Engineer: The target is bacterial phosphopantetheine adenylyltransferase: MKVAVFAGSFDPFTLGHEDIVEQALHVFDRLVIGVGQSSSKRPLFSDEERVEIIQDIYKDRPEISVKAFAGLVVDFARKENATCLVRGLRTEADFSYEMPMAMTNHKISPEIQTVFFPTKSQFAYVSSSLVKELSVHGGDVSSFVPPMVVARMSQKNS

The starting nanobody, numbered sequentially, is: QVQLVESGGGLVQAGGSLRLSCAASGIIFIDYDMAWYRQDPGKQRALVARIFVGGYIIYDDSVKGRFTISRDNAKNTVHLQMNSLKPEDTAVYYCNARLHQYEVDYWGQGTQVTVSS

The predicted pose of the binder on its target:
């Protein structure tokens, strides 16, 4: 039984994140999606809303669980009996940013490995930042996020 | 060491044009979303335009049709062509580089644009 954690702010959850979840499940038996605190001063969705949205996306997938967490991601992974952290990489700059964090996490908890999955080319330029800015300016986000996210954004804006 | 250096600001008549340039060093430029922000006296910085990795572009409604953002990945530069300038466009303009998913921002020193009536 191989369990991994995919952690992030997910504000909002995007098609790029969805792709990483599916790639991870080719390798791992279960995936815990950990919703951390948003770094944004103006998050699109509350912590609770982000968990609810992702839970609804994956409601028919028993191999996927979705939980909020605070504090160190390695402590969360340990609580969930995960041995790996999953991250997506799009670019060389992403790797340069991610590698020091992965090395720090491994030093803190040597039993937990970080696994990187490459983002598929059609999602390489999808980001939560792009989605937020499109939404603020009335742009169509349907090419960048799952349908449940579109629906929840429409409710927020109406 | 990341540096963003703006140029091209100045004084111009209403209806005139300016072209701002920002030269970036110390980042993997093609992997960053590049933007122009402006700051009116006593207000927070506001987005004017952003050009995302992959070429998608967003403009603030107040500048749509008048301003054009572009990037030259070979020269590590981003530009803002500002046409049909209005006195309301008077502000300090800042170059911004963002590694989008991490909300890591770098800022230039700013360049003054003054539009006289």
């Amino acid at each position: 039984m191989k369990v991994a954690v995919f952690a992030g702010s997910f504000d909002p959850f995007t098609l790029g994140h969805e792709d990483i979840v599916e790639q991870a499940l080719h390798v791992f038996d279960r995936l815990v999606i950990g919703v951390g605190q948003s770094s944004s001063k103006r998050p699109l969705f509350s912590d609770e809303e982000r968990v609810e949205i992702i839970q609804d996306i994956y409601k028919d997938r028993p191999e996927i669980s979705v939980k909020a967490f605070a504090g160190l991601v390695v402590d969360f992974a340990r609580k969930e009996n995960a041995t790996c952290l999953v991250r997506g990489l799009r670019t060389e700059a992403d790797f340069s940013y991610e590698m020091p964090m992965a090395m720090t996490n491994h030093k803190i908890s040597p039993e937990i490995q970080t696994v990187f999955f490459p983002t598929k080319s059609q999602f390489a330029y999808v980001s939560s930042s792009l989605v937020k800015e499109l939404s603020v300016h009335g742009g169509d986000v349907s090419s960048f996020v799952p349908p449940m996210v579109v629906a929840r954004m429409s409710q927020k804006n109406s | 060491q990341v540096q963003l250096v703006e140029s091209g600001g100045g004084l111009v008549q209403a209806g005139g044009s300016l072209r701002l340039s920002c030269a970036a060093s110390g980042i993997i430029f093609i992997d960053y979303d590049m933007a122009w922000y402006r700051q009116d006296p006593g207000k927070q910085r506001a987005l004017v335009a952003r050009i995302f990795v992959g070429g998608y572009i967003i403009y603030d409604d107040s500048v749509k049709g008048r301003f054009t953002i572009s990037r030259d990945n070979a020269k590590n530069t981003v530009h803002l062509q500002m046409n049909s300038l209005k006195p309301e466009d008077t502000a300090v303009y800042y170059c911004n580089a963002r590694l989008h998913q991490y909300e890591v921002d770098y800022w230039g020193q700013g360049t003054q644009v003054t539009v006289s009536s």

Analyst: Every structure and change in binding described here is predicted rather than measured.

Engineer: How does the nanobody fare with F52→V + Y56→R?

Analyst: Predicted affinity falls sharply. The original rings rest against target L130 and its helical neighbours, and the candidate cannot be placed reliably. Losing aromatic cover may be responsible, though neither swap is isolated.

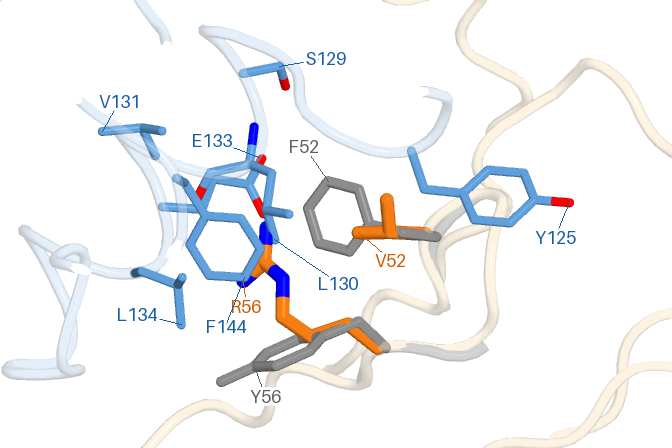
F52→V + Y56→R overlaid on the earlier pose, with old side chains gray, new ones orange, and target residues, including L130, E133 and L134, blue. Each close-up shows one of several predicted models, with close polar atoms joined by dashes; some don't hold up in repeat predictions, and the text doesn't count them.

Engineer: What about F52→M + E103→N?

Analyst: A large predicted loss, with no dependable pose. Binder F52 meets target S129, L130 and E133, while binder E103 only grazes a loop. Flexible methionine may substitute poorly for the flat ring.

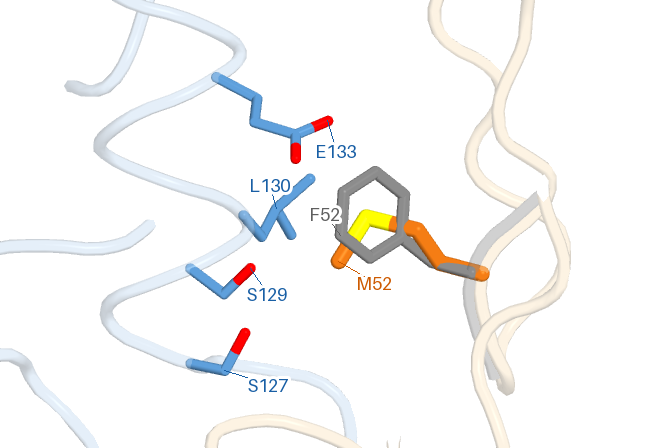
F52→M overlaid on the earlier pose, near target S129, L130 and E133.

Engineer: And I30→K + Y59→R?

Analyst: It ranks higher and becomes the reference, the design that subsequent swaps build on. The isoleucine has no lasting contact, whereas lysine forms a salt bridge with target E92, although binder D31 now sits near that like charge. Binder position 59 skims target H137 either way. The bridge is a plausible but unisolated cause.

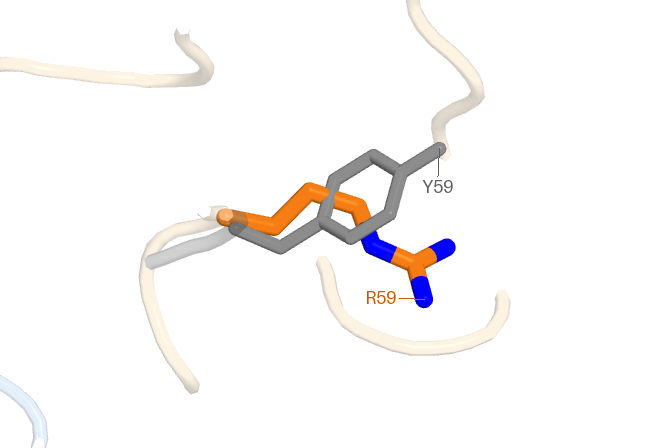
Y59→R, with no target residue close enough to draw.

Engineer: What does I28→R do?

Analyst: It is predicted to be very damaging. Arginine gains a salt bridge to target E92 but gives up isoleucine's contact with target A93. Nonpolar fit seems to matter more than charge here.

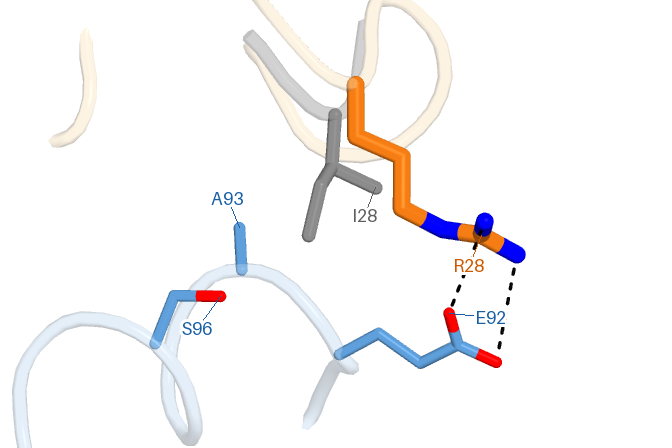
I28→R beside target E92, A93 and S96.

Engineer: How about R59→K + Y102→F?

Analyst: It ranks far lower, and its placement is uncertain. Binder R59 is peripheral, but binder Y102 lies against target D94, Y97, E98 and M101, hydrogen bonding to E98. Phenylalanine lacks the necessary hydroxyl, which may explain the loss.

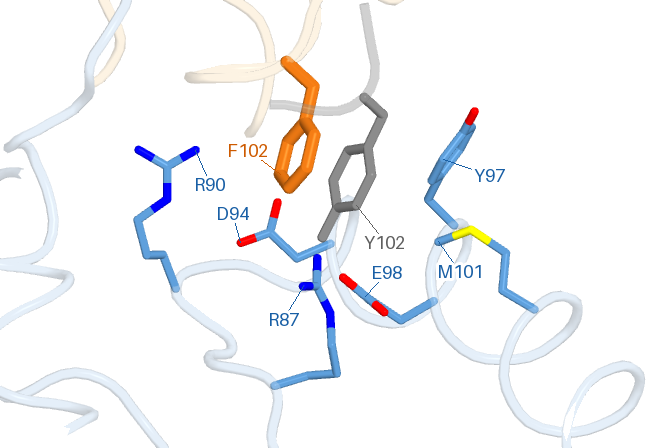
Y102→F overlaid on the earlier pose, near target Y97, E98 and M101.

Engineer: And H100→F + Y102→S?

Analyst: Predicted affinity falls steeply, leaving no trustworthy pose. In the reference, binder H100 touches target S129. Serine is probably too small to replace tyrosine along the target helix, though the added phenylalanine could also contribute.

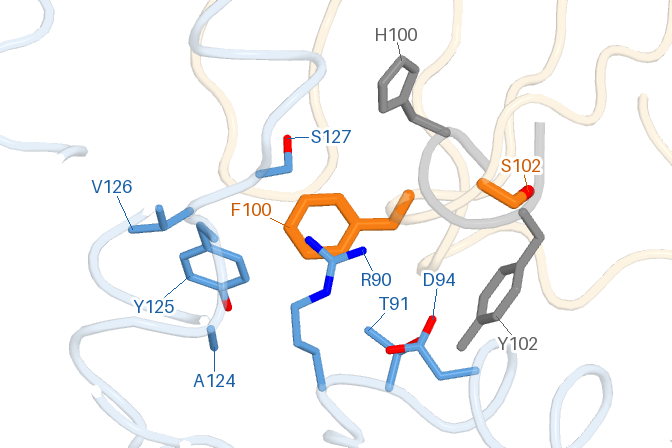
H100→F + Y102→S overlaid on the earlier pose, near target R90, D94 and S127.

Engineer: What happens with G54→Y + R59→S?

Analyst: A predicted loss. Glycine scarcely reaches target Y125, while tyrosine contacts both it and target A124. Binder position 59 stays marginal. These contacts do not explain the decline.

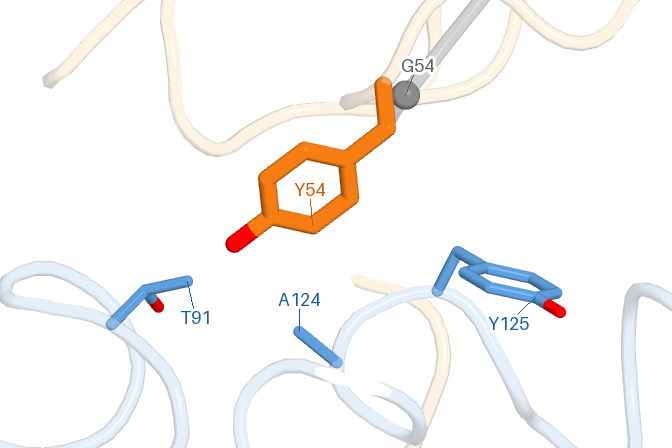
G54→Y beside target T91, A124 and Y125.

Engineer: And D33→Y?

Analyst: This candidate ranks lower. Aspartate only brushes target S129, and tyrosine adds hydrogen bonds to target R90 and S127. However, target E133 loses its contact with binder F52 and its salt bridge with binder R98, which may outweigh those additions.

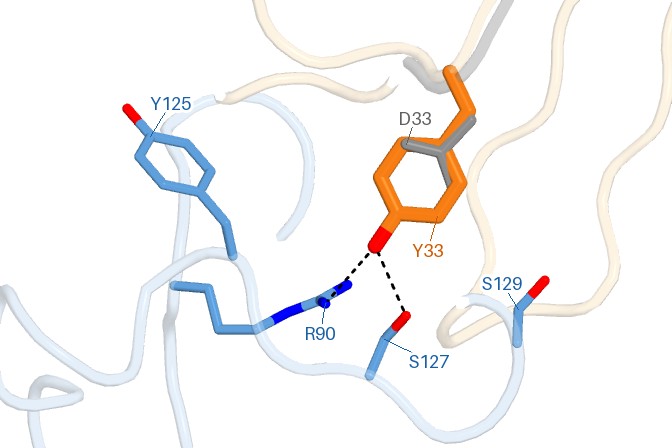
D33→Y beside target R90, S127 and S129.

Engineer: What comes of Q101→D?

Analyst: Predicted affinity rises, making this the reference. Glutamine's hydrogen bond to target D94 gives way to a salt bridge with target R90 and hydrogen bonds to the backbone of target S128 and S129. A short carboxylate appears well suited to this helix start, where backbone amides are typically available. Binder E103 loses its hydrogen bond to target S39.

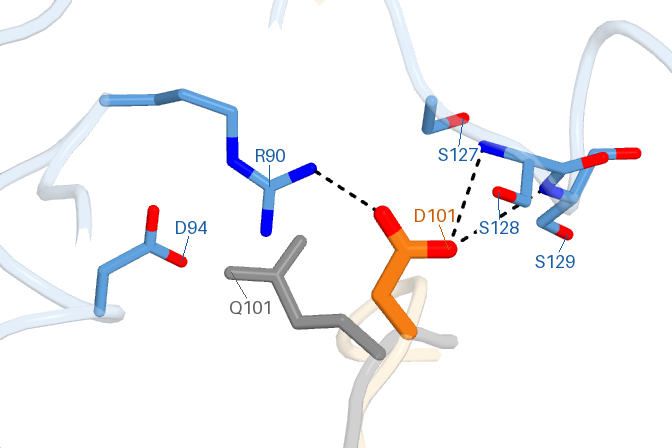
Q101→D beside target R90, D94, S128 and S129.

Engineer: How does I28→N + V53→I compare?

Analyst: It ranks much lower. Asparagine trades isoleucine's fit against target E92 and A93 for a hydrogen bond to E92, and binder D31 loses its bond to that residue's backbone. Binder position 53 still meets target Y125. As with arginine, a polar replacement for binder I28 looks costly, although here it is not isolated.

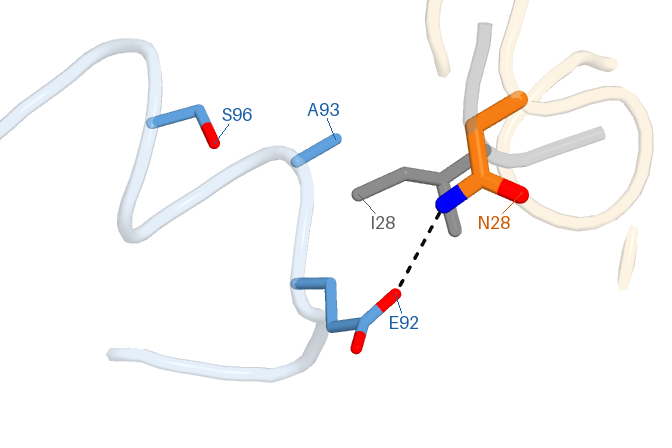
I28→N beside target E92, A93 and S96.

Engineer: And G54→V + Y102→F?

Analyst: The predicted loss is large. Valine makes firmer contact with target Y125 than glycine does. Phenylalanine keeps tyrosine's neighbours but drops the hydrogen bond to target E98. That again implicates the hydroxyl, though replacing glycine may also strain the binder loop.

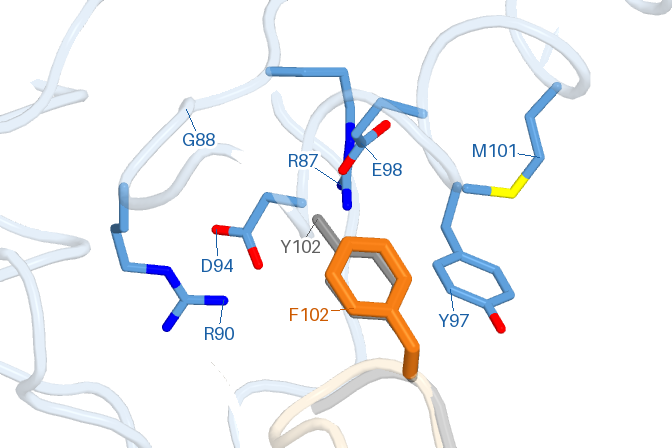
Y102→F beside target D94, Y97, E98 and M101.

Engineer: What about D31→S + R50→V?

Analyst: The pair is predicted to be highly damaging, with no settled pose. In the reference, binder D31 bonds to the backbone of target E92 and A93, and binder R50 forms a salt bridge with target E133. Disrupting either anchor could account for it.

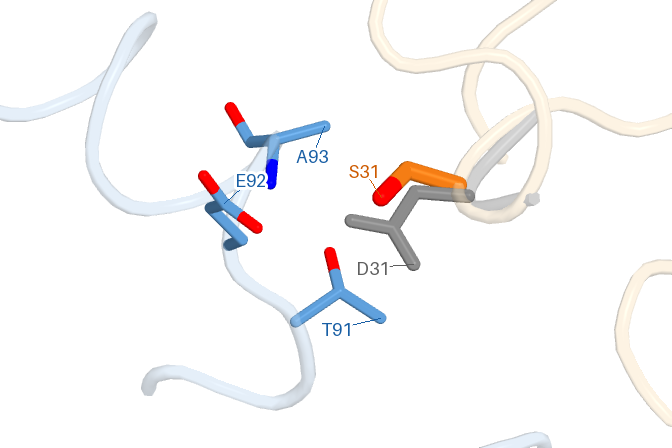
D31→S overlaid on the earlier pose, near target T91, E92 and A93.

Engineer: And D31→E alone?

Analyst: Predicted affinity falls. Glutamate keeps the backbone bonds to target E92 and A93, and contacts even appear elsewhere, so the cause is unclear. Perhaps the longer chain is costlier to hold in place.

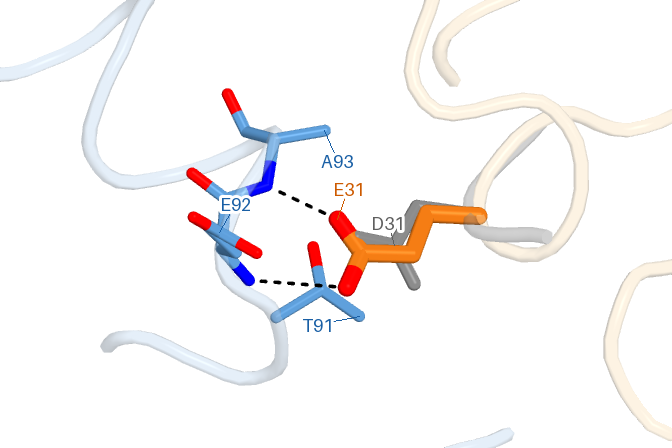
D31→E beside target T91, E92 and A93.

Engineer: What does D31→E + Y102→E give?

Analyst: A large predicted loss, beyond that of D31→E alone, despite a new hydrogen bond to target T91. Binder E102 forms a salt bridge with target R87 but sheds most of tyrosine's contacts and brings negative charge near target E98. That probably explains the extra damage.

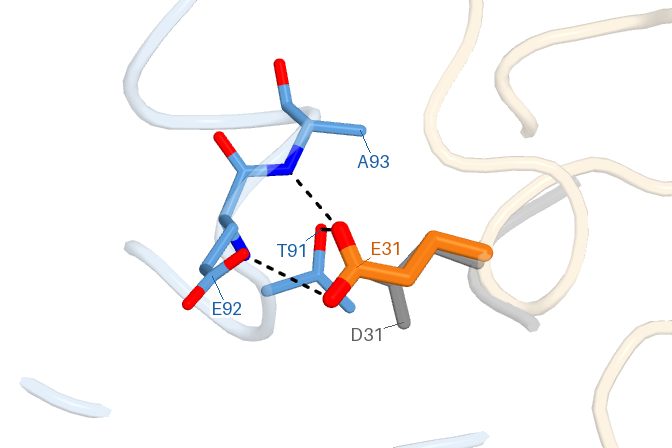
D31→E in this pair, near target T91, E92 and A93.

Engineer: How about I58→V + H100→A?

Analyst: A large predicted gain, and the new reference. Valine keeps contact with target L134 and H137 while releasing target E133, and binder Y56 leaves target L134. Histidine's contacts with target R90 and S127 give way to a hydrogen bond from alanine's backbone to R90. Smaller side chains may let the loops settle better, but neither swap can take sole credit.

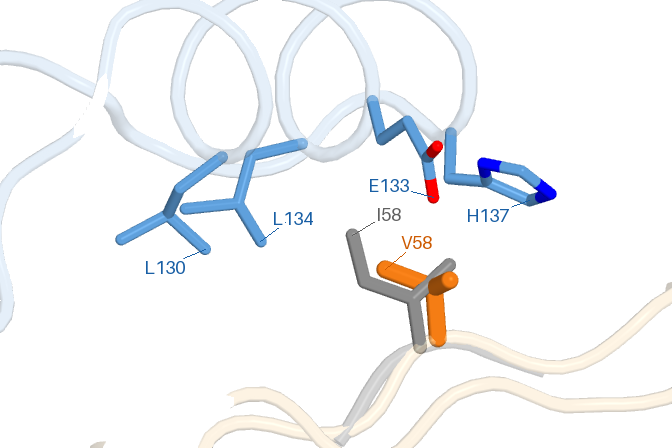
I58→V beside target E133, L134 and H137.

Engineer: And R50→Y + Y102→D?

Analyst: It ranks far lower, and no reliable binding geometry emerges. The swaps remove a positive partner for target E133 and replace the ring beside target E98 with an acid. Both could plausibly hurt.

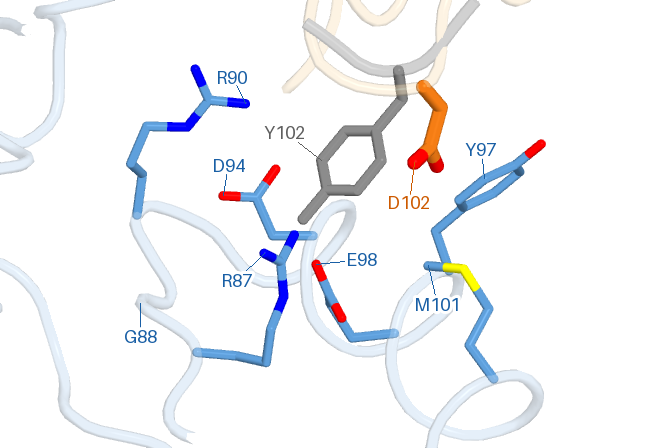
Y102→D overlaid on the earlier pose, near target D94, Y97 and E98.

Engineer: What happens with V58→Y + D101→H?

Analyst: Predicted affinity falls substantially. Tyrosine hydrogen bonds to target H137 but loses valine's contact with target L134. Histidine still bonds to target R90, yet lacks aspartate's salt bridge and its bonds to target S128 and S129. Binder A100 also loses its backbone bond. Dismantling that network is a likely contributor.

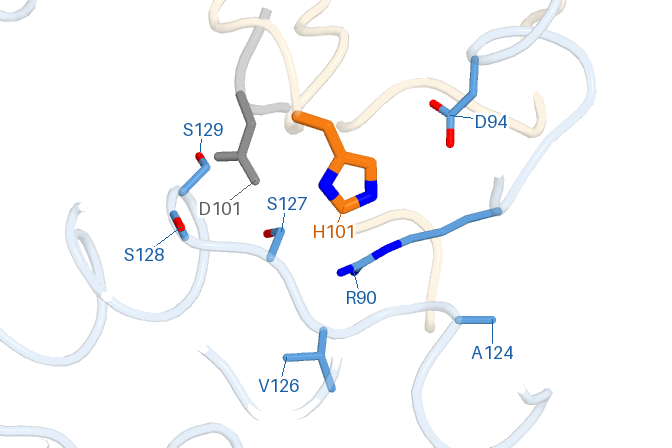
D101→H beside target R90, S127, S128 and S129.

Engineer: And F52→W + D101→R?

Analyst: It is predicted to be severely damaging. Tryptophan adds a hydrogen bond to target E133, but binder R98 loses its salt bridge there. The new arginine pairs with target D94 and E98, yet approaches the positive target R87 and R90 and abandons aspartate's network. The new bonds apparently cannot compensate.

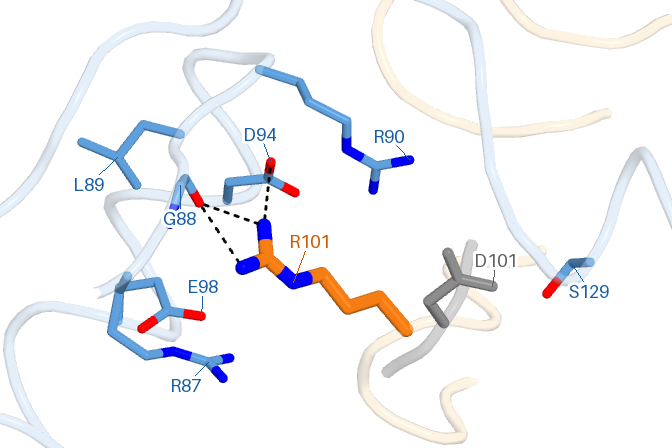
D101→R beside target R87, R90, D94 and E98.

Engineer: Which design ranks highest overall?

Analyst: The one carrying I30→K + I58→V + Y59→R + H100→A + Q101→D. It ranks far above the start, with a confidently modelled interface: QVQLVESGGGLVQAGGSLRLSCAASGIIFKDYDMAWYRQDPGKQRALVARIFVGGYIVRDDSVKGRFTISRDNAKNTVHLQMNSLKPEDTAVYYCNARLADYEVDYWGQGTQVTVSS

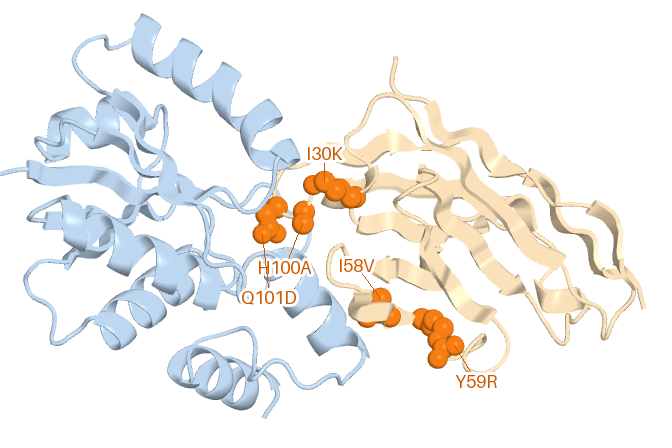
The whole final complex, with the target pale blue, the binder pale orange, and side chains that differ from the start as orange spheres.

Engineer: What does this target want from a binder?

Analyst: In CDR3, the predictions favor a short acid at binder 101 for target R90, S128 and S129, and tyrosine at binder 102, with its ring against target Y97 and its hydroxyl bonded to target E98. In CDR1, they favor nonpolar I28 and short, acidic D31 against target E92 and A93. Binder R50 and R98 supply positive charge for target E133, while aromatic binder F52 and Y56 cover target L130.

Compact binder V58 and A100 are favored as a pair, as are binder K30 and R59. Much of the evidence comes from paired swaps, so individual roles remain inferences.

The predictions argue against bulk at binder 33 and probably 54, against positive charge at binder 101, and against trading an established anchor for a new salt bridge or hydrogen bond.